The starting design was a 113-residue nanobody directed at the bacterial bifunctional protein PyrR. All structures and binding outcomes described here came from computation, not measurement.

Target sequence: MNDPLDASALLDQLTTGLTHWLTESHRPDPLMVGIHTGGAWVAEQLHTRLGFKEPLGRLDIAFYRDDFTRIGMHPLVRPSQLPFEIEGRHLVLVDDVLHTGRTIRAALNELFDYGRPASVALAVLIDRGGRELPIVADVIGTMLELPPEQHIKLSGPEPLALAYVKRGTGRENEH

Starting nanobody, numbered sequentially along the chain: QVQLQESGGGLVQAGGSLRLSCAASGNIDDLVNMGWYRQAPGKEREFVAAINTDGFAFYADSVKGRFTISRDNAKNTVYLQMNSLKPEDTAVYYCASGLFQYWGQGTQVTVSS

Predicted structure:
């Protein structure tokens, strides 16, 4: 088999893995938060499959990702959509592709502006490596090593599909 | 308070079939996912299968194609149809619900060669 980009199969593995992880970590009444855009699509699938009580939360971090000349010291100008209080709660943060960790750092910065959760777990559909920060996912769909010139893009929301994309074709929303 | 009661376990020859049932009672408003875990002697508990109220089912890789989970929402009962059983399937099977904070007592499944 030489088709490792089956989004449906990876969603199944992520669903099973997250179920097991939540069970073993003893984190009751978890909340789910997806990172726009691809992470929110993945989170929507997981949220429905696992039957979370609260509505899905969504983070928009595009402003932080587009500003390399600023050191990220400015507060978030565009509020995210969190339909719940996060103080003292257990959160599952969801993204589609984990690469450098910079997207996750931005998401955590924004999330903690809303309160102090008891914990934040990270679930991603693909871990492609190439970390620039000490960030690890607690649950993954799969680990995938890519040449530096390739990226993975998730399209959706229905159907979810994964494709390889060559470097230099435009801006990456995952930075 | 939620109570989960398993039934249907037993001894079966390899290649055979069993059907497990799990009935939920009590304060069931929070029971969206229901499913099954299993634990063999000396091993960690492992996920087997789960199903939500809309009928979406998902399975561990080790049982895909052999086990089928189903749900009767009117009876608050889930079923695990286990076909093509292998000695490796021998374990205590536990019903679980509520993002797996509620657990049954377990039912023994033994598959002899």
């Amino acid at each position: 088999m030489n088709d490792p980009l089956d989004a449906s199969a990876l969603l199944d593995q992520l669903t099973t893995g997250l179920t097991h992880w939540l069970t073993e970590s003893h984190r009751p009444d978890p909340l789910m938060v997806g990172i726009h855009t691809g992470g929110a699509w993945v989170a929507e699938q997981l949220h429905t499959r696992l039957g979370f009580k609260e509505p899905l939360g969504r983070l928009d971090i595009a402003f932080y990702r587009d500003d390399f000349t600023r050191i990220g010291m400015h507060p978030l100008v565009r509020p995210s959509q969190l339909p719940f209080e996060i103080e003292g709660r257990h959160l599952v943060l969801v993204d589609d592709v984990l690469h450098t960790g910079r997207t996750i750092r931005a998401a955590l910065n924004e999330l903690f502006d809303y309160g102090r959760p008891a914990s934040v777990a990270l679930a991603v559909l693909i871990d492609r490596g190439g970390r620039e920060l000490p960030i690890v996912a607690d649950v993954i769909g799969t680990m995938l090593e890519l040449p530096p010139e390739q990226h993975i893009k998730l399209s959706g929301p229905e159907p979810l599909a994964l494709a390889y994309v060559k470097r230099g074709t435009g801006r990456e929303n995952e930075h | 308070q939620v109570q989960l009661q398993e039934s249907g376990g037993g001894l079966v020859q390899a290649g055979g079939s069993l059907r497990l049932s799990c009935a939920a009672s009590g304060n069931i408003d929070d029971l969206v996912n229901m499913g099954w875990y299993r634990q063999a002697p000396g091993k960690e508990r492992e996920f087997v299968a789960a199903i939500n109220t809309d009928g979406f089912a998902f399975y561990a890789d080790s049982v895909k194609g052999r086990f089928t989970i189903s749900r009767d929402n009117a009876k608050n009962t889930v079923y695990l149809q286990m076909n093509s059983l292998k000695p490796e399937d021998t374990a205590v099977y536990y019903c679980a619900s509520g993002l797996f904070q509620y657990w049954g007592q377990g039912t023994q499944v033994t598959v002899s060669s």

The nanobody sat against two target helices and an adjoining loop. Its F47, F58, F100, Y37 and W103 lay along the helical face bearing the target's T15, T16, T19 and T23. Its N33, N52, F56 and L99 gathered around the target's T48, R49 and L50, while its D30 formed a salt bridge with K53 in the target loop.

## D30→Y and F100→Q

Set against the starting design, the variant with D30→Y in CDR1 and F100→Q in CDR3 was predicted to be a far weaker binder. It could not be placed reliably on the target. The substitutions removed both the charge that paired with the target's K53 and the ring that rested on its T19 and T23, so either or both could have been responsible.

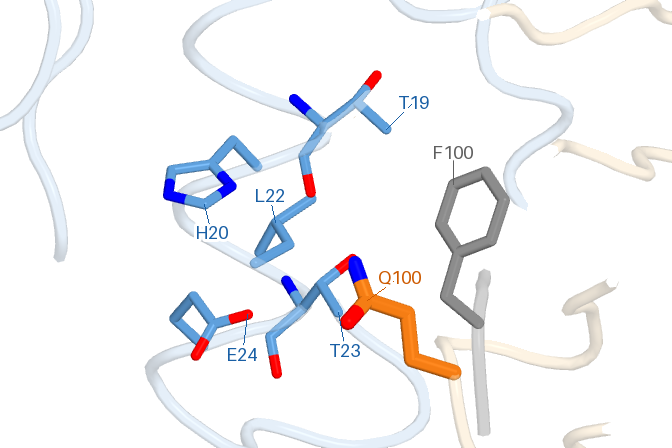
F100→Q is overlaid on the starting pose near the target's T19 and T23, with the old side chain gray, the new one orange and target residues blue. Throughout, dashed lines are the polar contacts of just the one model drawn; the description keeps to bonds found in a majority of the models.

## N33→L and F56→Y

With N33→L in CDR1 and F56→Y in CDR2, the nanobody's predicted hold on the target was much stronger. L33 gave up asparagine's hydrogen bonds to the backbone of the target's R49 and L50 but still packed against L50, a natural nonpolar partner. Y56 kept the ring contact with R49, and its hydroxyl allowed hydrogen bonds to the target's D12 and R49. Elsewhere, the binder's N52 gained a hydrogen bond to the R49 backbone, and its F47 lost touch with T19.

Neither substitution could be credited alone. Both were carried forward, and this variant became the current lead.

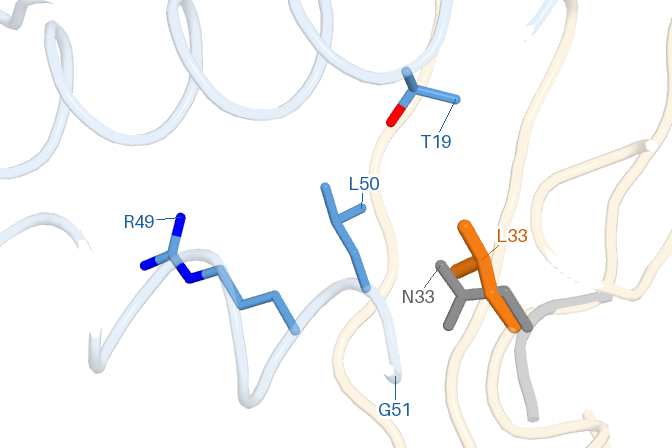
N33→L is shown beside the target's R49, L50 and G51.

## L33→E and N52→D

In the variant with L33→E and, in CDR2, N52→D, the modelled bond with the target was far weaker than in the current lead. No dependable pose emerged. L33 had touched the target's L50, and N52 had hydrogen-bonded to the R49 backbone. Carboxylates plausibly suited neither a greasy side chain nor backbone carbonyls, though the two effects could not be separated.

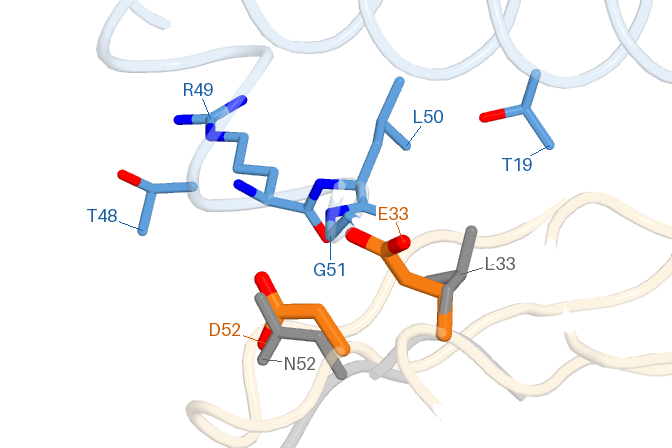
L33→E and N52→D are overlaid on the earlier pose near the target's T48, R49 and L50.

## L31→T

Modelled with the target, the L31→T variant appeared to be a stronger binder. Neither residue made lasting target contact from this CDR1 position, although the binder's Y56 now also packed against the target's T15. An indirect effect on loop shape was possible, but the contacts did not establish a cause. T31 was kept in the current lead.

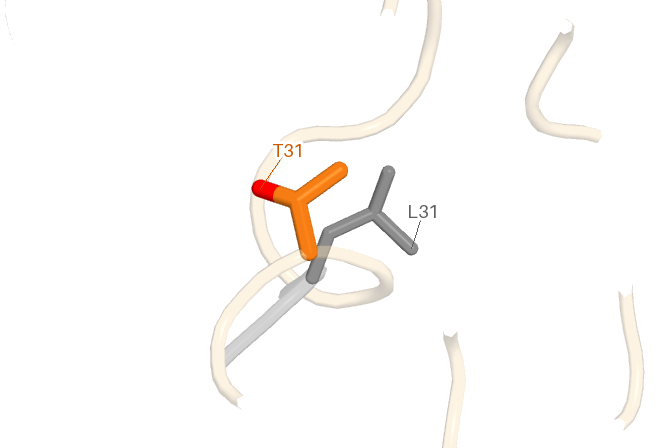
L31→T is shown with no target residue near enough to draw.

## F100→Y

Compared with the current lead, the F100→Y variant was a weaker binder in the prediction. Tyrosine preserved the packing on the target's T19 and T23 and added a hydrogen bond to T23. That bond may not have repaid the cost of taking a hydroxyl out of water.

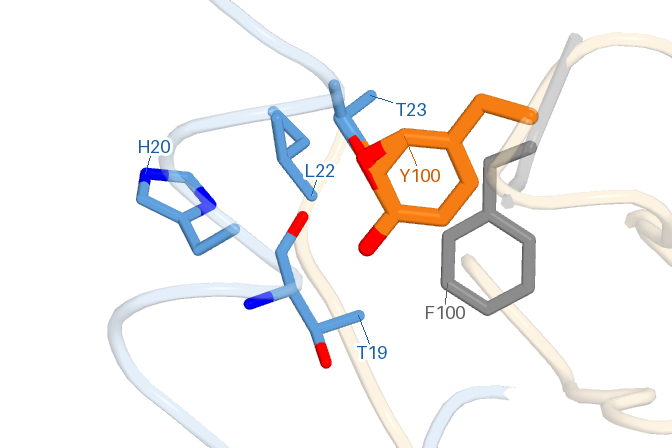
F100→Y is shown beside the target's T19 and T23.

## F58→L

With F58→L in CDR2, the computed hold on the target was weaker. Phenylalanine had spanned the target's T15, T16 and T19 on one helix and L50 on the other. Leucine reached only D12 and T15, suggesting that a smaller side chain could not bridge the helices.

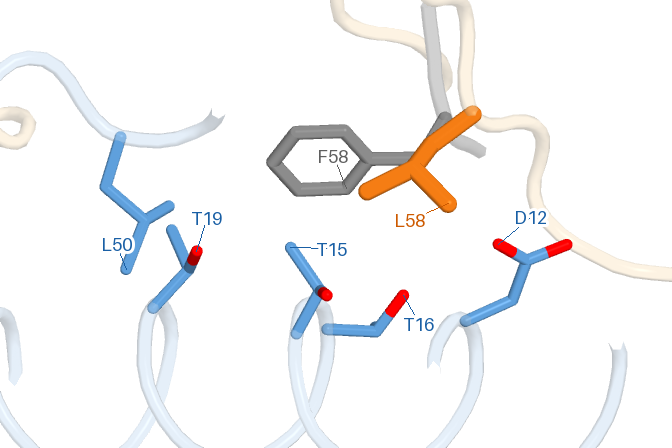
F58→L is shown with the target's D12, T15, T16, T19 and L50.

## F58→I

In the F58→I variant, the predicted bond was weaker than in the current lead. Isoleucine touched only the target's T16, losing T15, T19 and L50. Like leucine, it was hydrophobic but apparently lacked the ring's reach and flat surface.

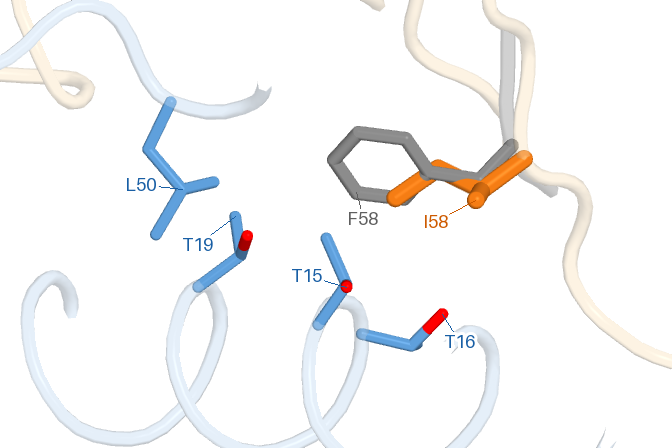
F58→I is shown with the target's T15, T16, T19 and L50.

## F58→W

The F58→W variant, modelled in the complex, seemed a much weaker binder. Tryptophan retained the target's T15, T16 and L50 but lost T19, and the binder's nearby Y56 came away from T15. The larger ring probably fitted poorly and disturbed its neighbor. The current lead kept F58.

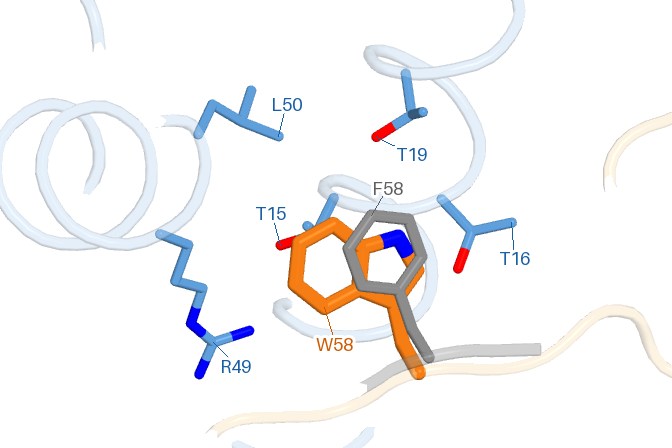
F58→W is shown among the target's T15, T16, T19, R49 and L50.

## L99→W

Against the current lead, the L99→W variant was predicted to bind far more weakly. In CDR3, leucine had nestled against the target's P30, L50 and F52. Tryptophan kept these contacts, reached L22 and hydrogen-bonded to the L50 backbone. The added contacts did not account for the decline, but the bulky ring may have crowded this hydrophobic pocket.

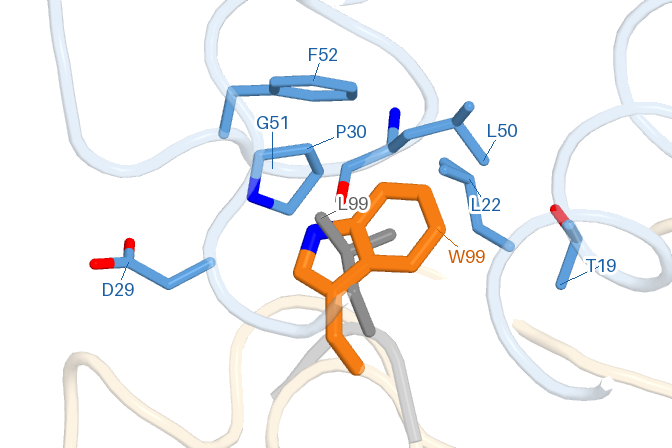
L99→W is shown among the target's L22, P30, L50 and F52.

## L33→A

With L33→A, the modelled hold on the target was far weaker, and the nanobody had no credible placement. Leucine here, like the original asparagine, had packed against the target's L50. Alanine was presumably too short to supply that support.

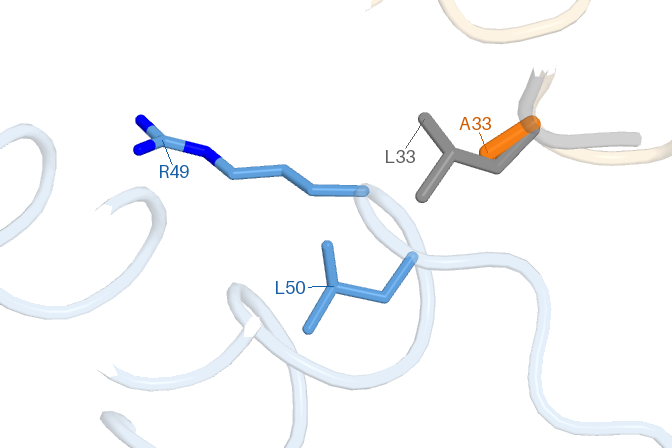
L33→A is overlaid on the earlier pose beside the target's R49 and L50.

## L99→I

In the L99→I variant, the computed bond with the target was stronger than in the current lead. Isoleucine kept the target's L50 and F52 and exchanged P30 for L22. Since the two side chains are the same size, the gain likely came from a branching pattern better matched to the pocket. I99 joined the current lead.

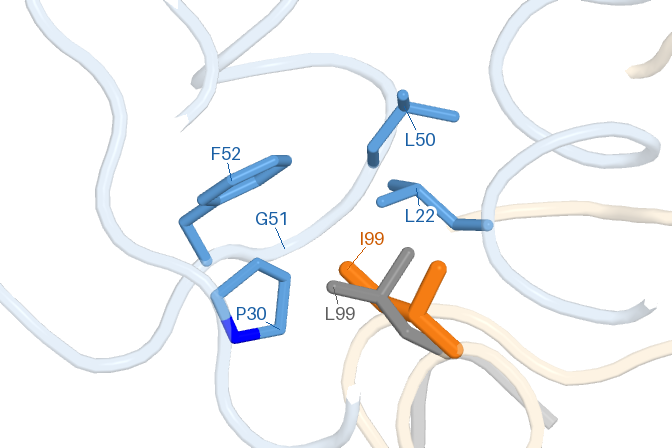
L99→I is shown among the target's L22, P30, L50 and F52.

## I28→D

Modelled with the target, the I28→D variant seemed about equal to the current lead as a binder. Neither side chain engaged the target consistently from this CDR1 position, which probably explained why a new charge mattered so little. I28 was retained.

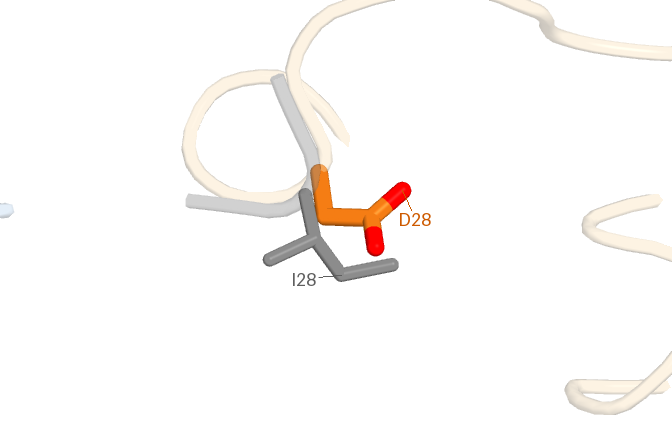
I28→D is shown without any target residue in drawing range.

## I99→F

The I99→F variant, set against the current lead, was expected to be a weaker binder. Phenylalanine added the target's P30 and G51 to the contacts with L22, L50 and F52. As with tryptophan, touching more of the target did not help, which suggested that the pocket preferred a compact aliphatic group.

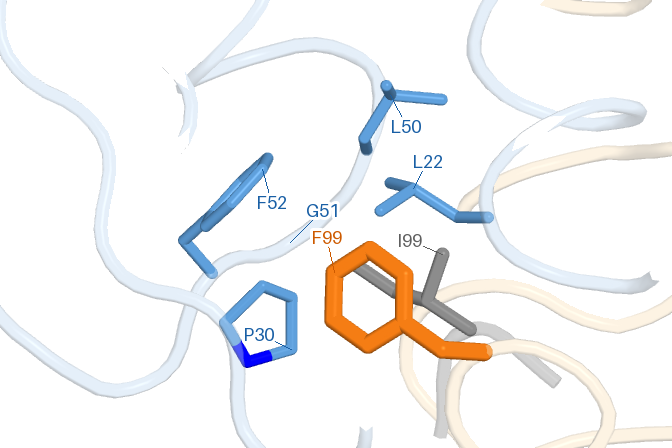
I99→F is shown with the target's L22, P30, L50, G51 and F52.

## N52→W

With N52→W, the predicted hold on the target was much weaker, and the pose became uncertain. The binder's asparagine had packed against the target's R49 and hydrogen-bonded to the backbone of T48 and R49, near the end of a helix. A large indole probably could neither fit that space nor reproduce the amide's bonds.

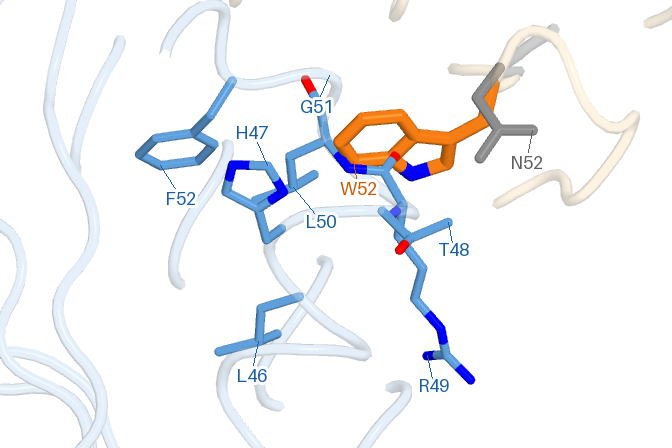
N52→W is overlaid on the earlier pose near the target's T48, R49 and L50.

## D54→G

In the D54→G variant, the modelled bond was about as strong as in the current lead. The CDR2 aspartate had only grazed the target's T48, and glycine made no persistent contact, so there was apparently little to lose. D54 stayed.

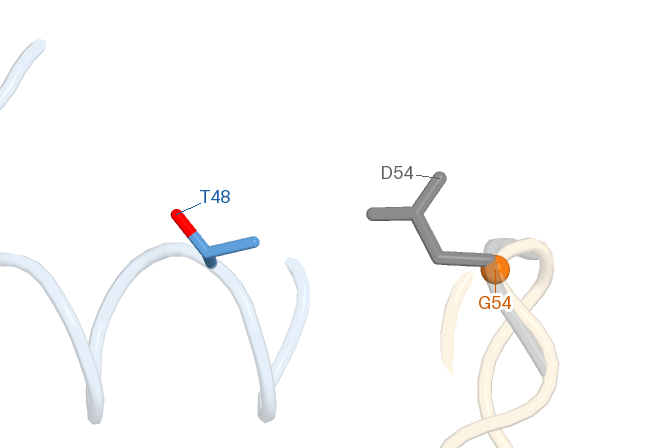
D54→G is shown beside the target's T48.

## The final design

The best design overall combined L31→T, N33→L, F56→Y and L99→I. It had a confidently modelled interface and was predicted to bind far better than the starting nanobody.

Final sequence: QVQLQESGGGLVQAGGSLRLSCAASGNIDDTVLMGWYRQAPGKEREFVAAINTDGYAFYADSVKGRFTISRDNAKNTVYLQMNSLKPEDTAVYYCASGIFQYWGQGTQVTVSS

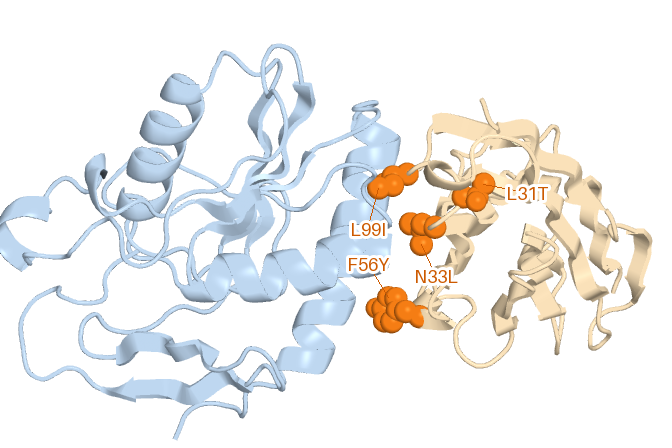
The whole final complex is shown with the target pale blue, the binder pale orange and the side chains that differ from the start as orange spheres.

## What the target wanted

The predictions favored a close nonpolar fit around the target's L50: leucine at binder position 33, isoleucine at 99, which also met L22 and F52, and phenylalanine at 58, which bridged to T15, T16 and T19. They also favored phenylalanine over tyrosine at 100 and, for unclear reasons, threonine over leucine at 31.

Polar contacts bordered this core. The binder's N52 bonded to the target's T48 and R49 backbone, its Y56 to D12 and R49, its D30 to K53, and its framework Y37 to T23. Of these residues, only N52 was substituted on its own, and Y37 was never varied. Binder positions 28 and 54 tolerated the changes tried.

The predictions argued against aromatic rings at 99, tryptophan at 52 or 58, aliphatic replacements at 58, alanine at 33, acidic residues at 33 and 52 together, and the pairing of Y30 with Q100. Across the site, they favored side chains of the right size and shape over those that simply made more contacts.